The target was a cysteine proteinase inhibitor from the plant family Cannabaceae. Its site was a largely nonpolar face of β-strands, bordered by loops and a few polar side chains.

Target sequence: MEEVGILREVEGFENDPMIEELGRFAIDEHNKKENVNNGGSVLELVKIAYANQQEVVSGMMYYMQLHALDTDQGITFLYVSPVLVKSQDNSKEAQSLVLLRVLKDDD

Starting minibinder, 79 residues: SEEDARVFANFADRVTEIVKEYGQEGLSDDGALKKLNDLKKEAIEFLKKNPQFKNPIGQAVGHIEFFLFVLEREKKEAQ

Modelled complex:
Amino acid sequence: MEEVGILREVEGFENDPMIEELGRFAIDEHNKKENVNNGGSVLELVKIAYANQQEVVSGMMYYMQLHALDTDQGITFLYVSPVLVKSQDNSKEAQSLVLLRVLKDDD
Amino acid sequence: SEEDARVFANFADRVTEIVKEYGQEGLSDDGALKKLNDLKKEAIEFLKKNPQFKNPIGQAVGHIEFFLFVLEREKKEAQ
Repeated sequence: MEEVGILREVEGFENDPMIEELGRFAIDEHNKKENVNNGGSVLELVKIAYANQQEVVSGMMYYMQLHALDTDQGITFLYVSPVLVKSQDNSKEAQSLVLLRVLKDDD
Repeated sequence: SEEDARVFANFADRVTEIVKEYGQEGLSDDGALKKLNDLKKEAIEFLKKNPQFKNPIGQAVGHIEFFLFVLEREKKEAQ
């Protein structure tokens, strides 16, 4: 009996290897998509700035706020990325990678 | 279910459009917060009329609340 839970912070997200793996997964999915389509920008994960989680019917939704370097521009951007971890087989599904803004050097 | 997925997608797509307006089209942080809060209210009203969609609406509310949280933090740090 699975129900949708409330949104809550992932405790210890700053140092959680699983959260870092999920963030890297989201970035890797973006990079694959951009390379296949048009040789677009390649992003590199800089850090996980924040992470929340929510139980959903199909598994656990992880919401990440992350910093990513655009290697073509040399600019670090703030992104938000939800990633679903499916309870059936523990596979990952990147939902989106949404650009919020440019990060300054002291961010 | 297929209908559940459609209900969730309706709200999730609208969140994406609001965030794109904020990041790419000059919508202010206050404007984005208002649109997201209005969308949350709409989702809650939809649930009241359609209690069978508790799960996809709960997922949609989680989606909306996360972006509200992010924008609240961005607004606070810009001050």

All structures and binding outcomes below were computed predictions, and none was measured experimentally.

At the start, binder helix 3 lay across the strands, with Phe66 at the centre, Asn55 against the loops at one end and Glu74 paired with target Arg101 at the other. From helix 1, Val19 and Tyr22 met target Val98 and Leu100, respectively. Each design was made from, and compared with, the best so far, called the reference.

## Design 1

Changing Val19 to Trp, Phe66 to Ser and Glu74 to Lys gave a poorer predicted binder than the start. Ser66 kept target Tyr63 but gave up the ring's contacts with Leu7, Asn52, Met64 and Val80. Lys74 lost the salt bridge to target Arg101 and the hydrogen bond to Gln65. These losses probably outweighed Trp19's added reach to target Leu100.

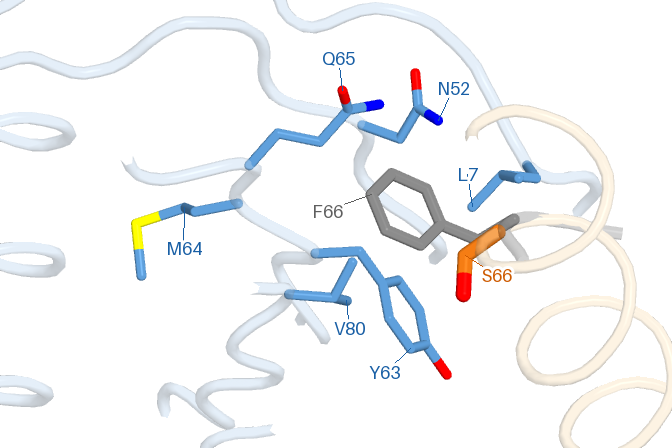
Phe66 to Ser near target Leu7, Tyr63 and Val80, with the old side chain gray, the new one orange and target residues blue. Each close-up shows one of several predicted models, with close polar atoms joined by dashes; some don't hold up in repeat predictions, and the text doesn't count them.

## Design 2

With Phe69 to Ile alone, the design ranked far higher and became the reference. Either side chain at this helix 3 position rested against target Tyr50, but binder Phe66 now reached that tyrosine too. Binder Phe67 gained target Val98, and binder Lys54 formed a salt bridge with target Glu3. The smaller side chain may have let the helix settle more closely.

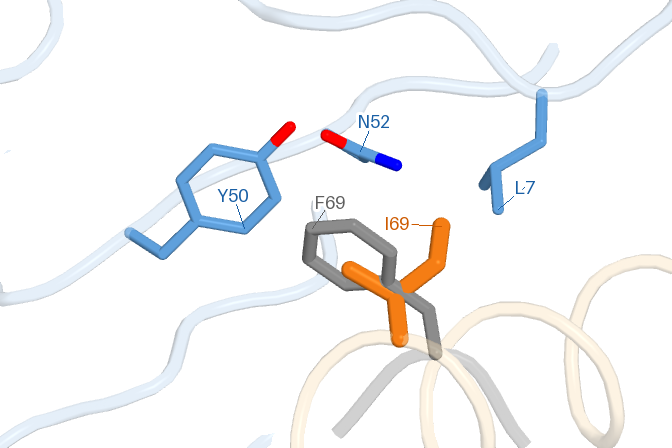
Phe69 to Ile beside target Leu7, Tyr50 and Asn52.

## Design 3

Phe8 to Tyr and Val19 to Leu, both in helix 1, lowered the ranking. Neither residue at position 8 touched the target consistently, and Leu19 met target Val98 and Leu100 just as valine had. Binder Phe67 lost target Val98, but the contacts otherwise explained little.

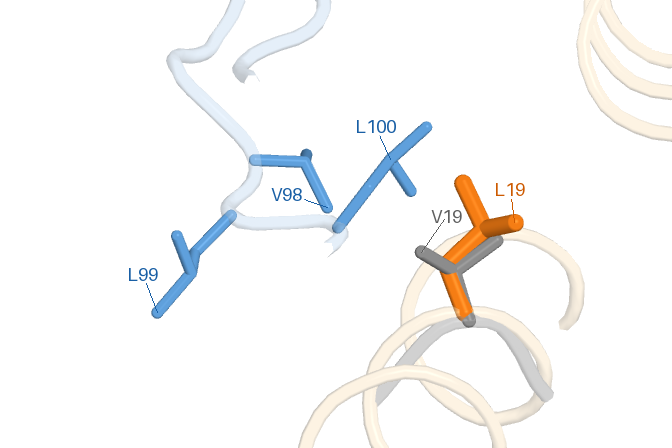
Val19 to Leu beside target Val98, Leu99 and Leu100.

## Design 4

Gly58 to His with His63 to Trp made a poorer predicted binder. Both helix 3 residues reached further: His58 added target Val4 while keeping its backbone hydrogen bond to Gln54, and Trp63 extended from target Tyr63 to Pro82 and Gln95. Binder Phe67, however, lost target Val98, so the extra bulk may have shifted the helix.

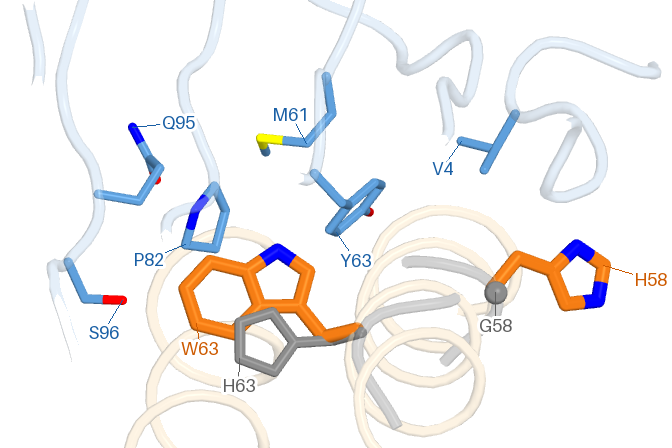
His63 to Trp and Gly58 to His, with target Val4, Tyr63, Pro82 and Gln95.

## Design 5

The combination of Val19 to Leu, Phe67 to Trp and Arg73 to Ile ranked lower. Trp67 reached target Leu100 while Leu19 lost steady contact, suggesting competition for the same patch. Ile73 stayed against target Tyr50 but could not replace arginine's hydrogen bonds to Gln65 and the Ala49 backbone. Binder Glu74 also lost its bond to target Gln65.

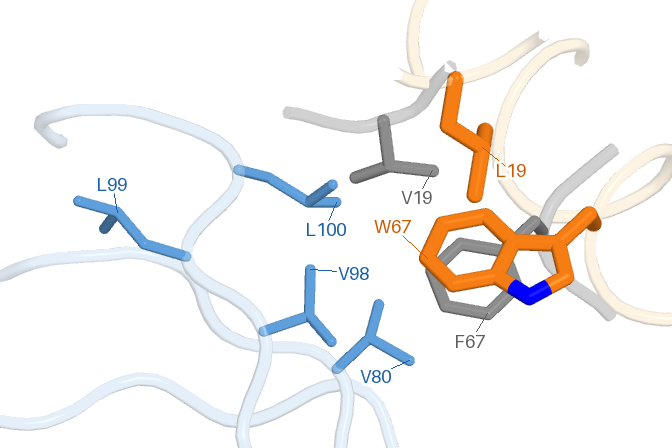
Phe67 to Trp and Val19 to Leu, with target Val80, Val98 and Leu100.

## Design 6

Val19 to Leu, Asn55 to Gly and His63 to Leu together produced a far poorer predicted binder. Both leucines preserved the earlier contacts. Gly55, however, lost target Val57 and the hydrogen bond to the Val4 backbone, and binder Lys54 lost its salt bridge. A loosened end of helix 3 was a plausible cause, though not an isolated one.

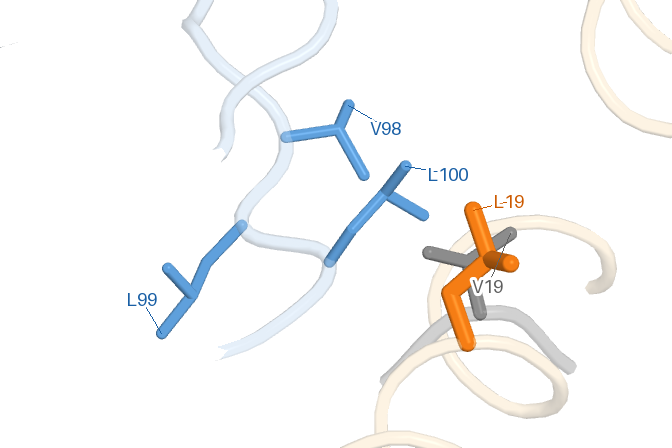
Val19 to Leu near target Val98, Leu99 and Leu100.

## Design 7

A design carrying Gly58 to Pro, Phe67 to Tyr and Val70 to Ala ranked below the reference. Tyr67 lost target Val98, and the shorter Ala70 no longer reached target Val80. Pro58 kept the backbone bond to target Gln54 and touched Val4, but nearby binder Lys54 and Asn55 lost their polar links. Either region could have been responsible.

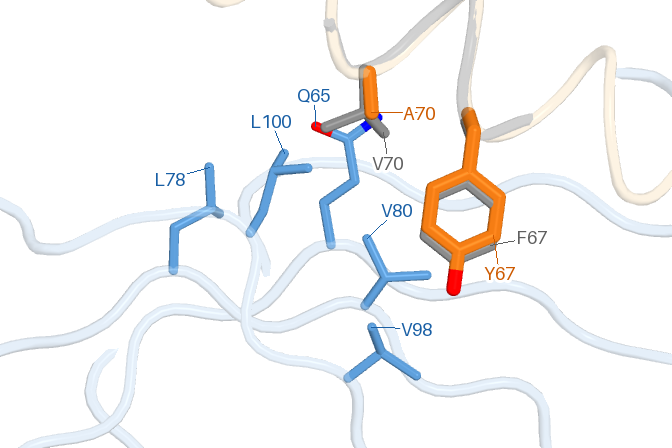
Val70 to Ala and Phe67 to Tyr, with target Gln65, Val80 and Val98.

## Design 8

Phe8 to Tyr, Val15 to Ala and Val19 to Leu yielded a better predicted binder, and all three were carried forward. Leu19 now reached target Val80 as well as Val98 and Leu100, while Tyr8 grazed target Met61 and Gln95. Only Ala15 distinguished this design from design 3, so it made the difference despite having no steady target contact. A smaller residue there perhaps let helix 1 repack and present Leu19 more favorably.

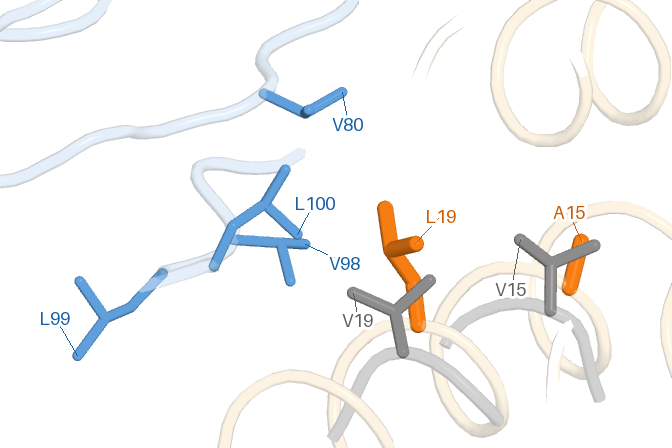
Val19 to Leu and Val15 to Ala, with target Val80, Val98 and Leu100.

## Design 9

The ranking fell with Phe67 to Val and Ile69 to Glu. Val67 gave up the ring's contacts with target Val80 and Pro82. Glu69 stayed against target Tyr50 and hydrogen-bonded to it, but binder Phe66 lost that tyrosine. The new bond apparently did not repay the lost nonpolar packing.

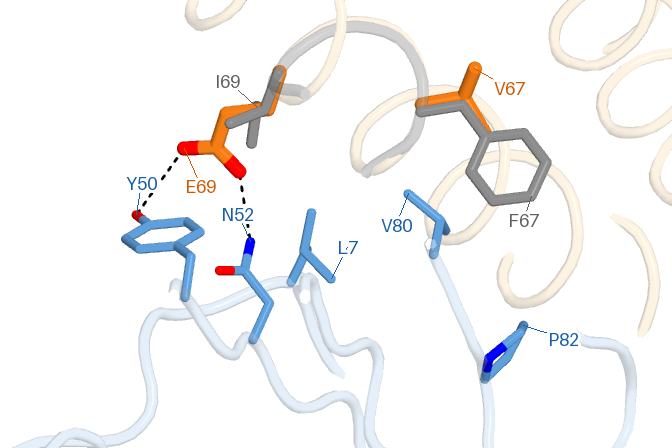
Ile69 to Glu and Phe67 to Val, with target Tyr50, Val80 and Pro82.

## Design 10

Leu71 to Val with Glu77 to Lys ranked higher, giving a new reference. Position 71 had no steady target contact before or after, and Lys77, late in helix 3, brought a like charge near target Arg101. Binder Gln24 gained a hydrogen bond to the target Leu99 backbone, while binder Tyr22 lost target Leu100. These contacts did not clearly explain the gain.

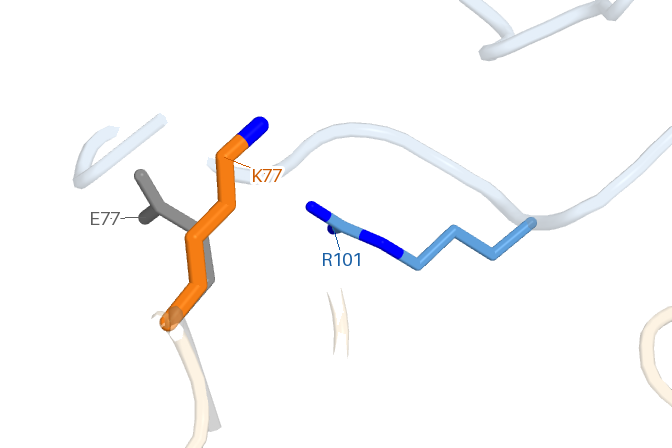
Glu77 to Lys beside target Arg101.

## Design 11

A far poorer predicted binder resulted from Asn55 to Met, Phe66 to Arg and Lys77 to Leu. Arg66 hydrogen-bonded to target Asn52 but lost Met64 and Val80. Met55 lost target Val4, Leu77 only brushed target Arg101, and binder Gly58 lost its backbone bond. Placing a charge in the nonpolar centre was probably costly, though the other changes may have contributed.

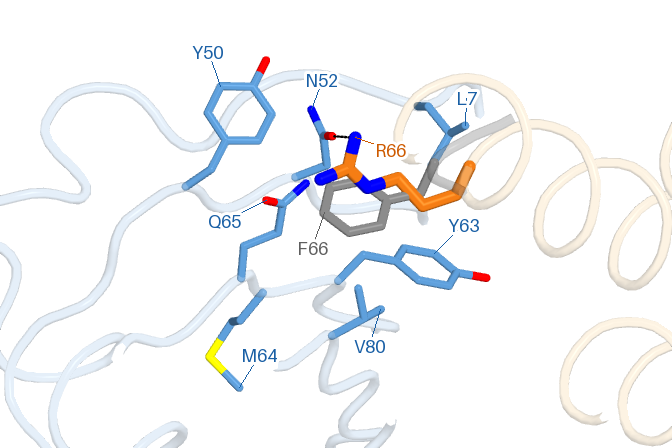
Phe66 to Arg among target Leu7, Asn52, Tyr63, Met64 and Val80.

## Design 12

On its own, Phe67 to Tyr ranked about level with the reference and was not retained. The ring kept target Val80 but left Pro82, while binder Tyr8 gained a hydrogen bond to target Gln95 and binder Lys20 met target Val98. The position appeared to tolerate a hydroxyl.

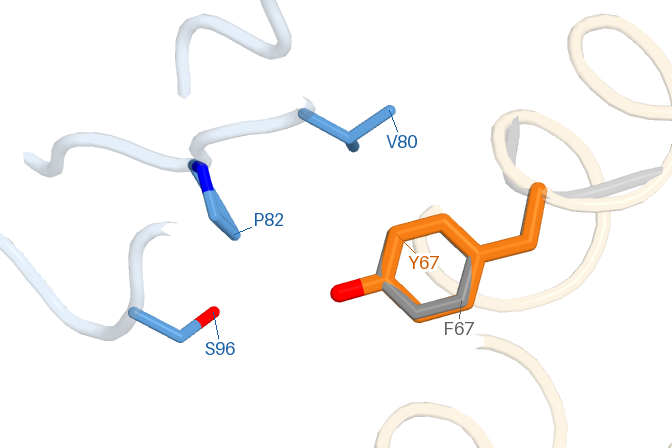
Phe67 to Tyr near target Val80, Pro82 and Ser96.

## Design 13

Gly62 to Val made a poorer predicted binder. In helix 3, glycine had only skimmed target Leu7, Gln54 and Tyr63, whereas valine pressed against them. Binder Gln24 and Arg73 both lost hydrogen bonds to the target backbone, suggesting that the added side chain acted as a wedge.

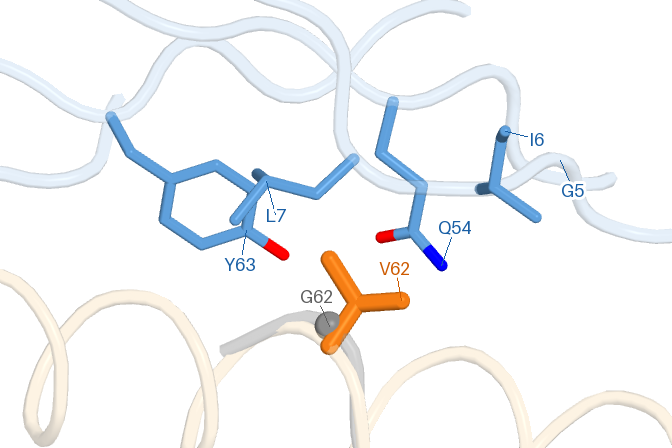
Gly62 to Val beside target Leu7, Gln54 and Tyr63.

## Design 14

The charge reversal Glu74 to Arg ranked lower. Glutamate had touched target Leu78, hydrogen-bonded to Gln65 and formed a salt bridge with Arg101. Arginine instead lay against target Leu100 and Val102, bonding to the latter's backbone. This seemed a poor substitute for the charge pair and its neighboring contacts.

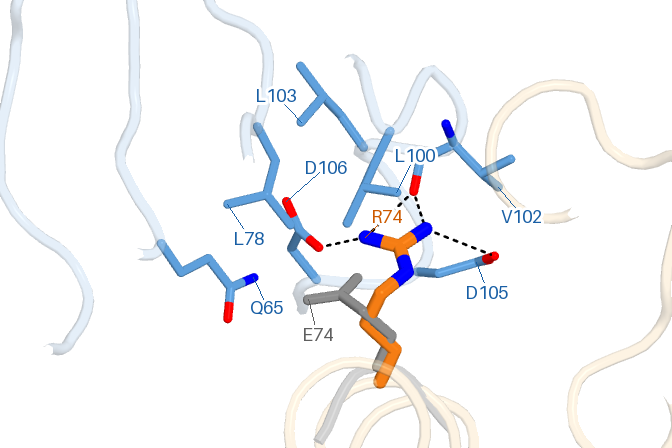
Glu74 to Arg, with target Gln65, Leu78, Leu100 and Val102.

## Design 15

Asn55 to Glu left the ranking essentially unchanged, and the reference stood. Glutamate kept the contacts with target Val4 and Val57, although its charge sat near target Glu3. Covering these loop valines may have mattered more than the identity of the polar group.

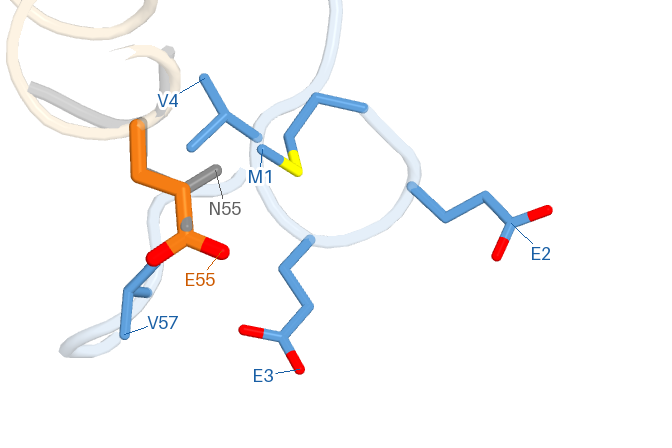
Asn55 to Glu near target Glu3, Val4 and Val57.

## Design 16

With Phe66 to Leu, the design was a poorer predicted binder. Leucine retained target Leu7, Asn52 and Tyr63 but not Tyr50, Met64 or Val80, and binder Phe67, Ile69 and Arg73 also lost interactions. A smaller nonpolar side chain apparently could not span this surface as the ring had.

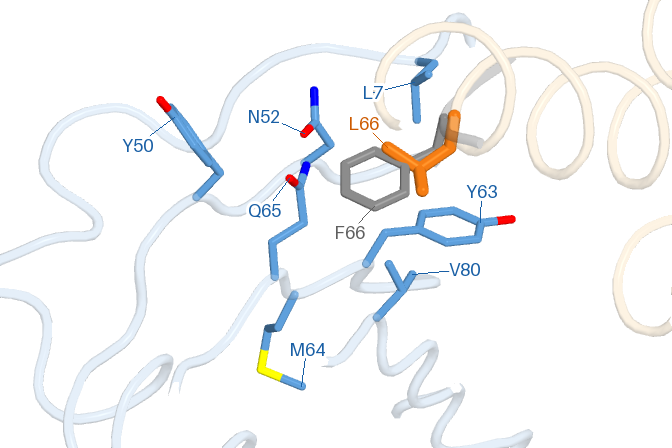
Phe66 to Leu among target Leu7, Tyr50, Tyr63, Met64 and Val80.

## Overall ranking and site preferences

Design 10 was the best overall and a far better predicted binder than the start. It carried Phe8 to Tyr, Val15 to Ala, Val19 to Leu, Phe69 to Ile, Leu71 to Val and Glu77 to Lys, and its interface was modelled with confidence.

Final sequence: SEEDARVYANFADRATEILKEYGQEGLSDDGALKKLNDLKKEAIEFLKKNPQFKNPIGQAVGHIEFFLIVVEREKKKAQ

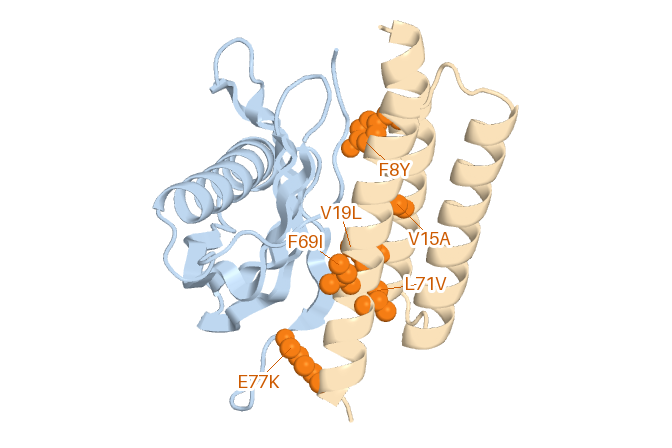
The final complex, with the target pale blue, the binder pale orange and side chains differing from the start as orange spheres.

The predictions favored a nonpolar centre on binder helix 3: phenylalanine at 66, spanning target Tyr50, Tyr63 and Val80; phenylalanine or tyrosine at 67; and isoleucine rather than phenylalanine at 69. Binder Val70 and Leu19 extended this surface over target Val80, although Leu19 appeared in higher-ranked designs only alongside Ala15.

At the edges, the favored binder paired an acidic residue at 74 with target Gln65 and Arg101, kept the hydrogen bonds of its own Arg73, and covered target Val4 and Val57 with asparagine or glutamate at 55. Single changes argued against shrinking binder Phe66, adding bulk at Gly62 and reversing the charge of Glu74. Combined changes, less conclusively, argued against charge at 66 or 69, larger residues at 58 and 63, and smaller ones at 55, 67 and 70.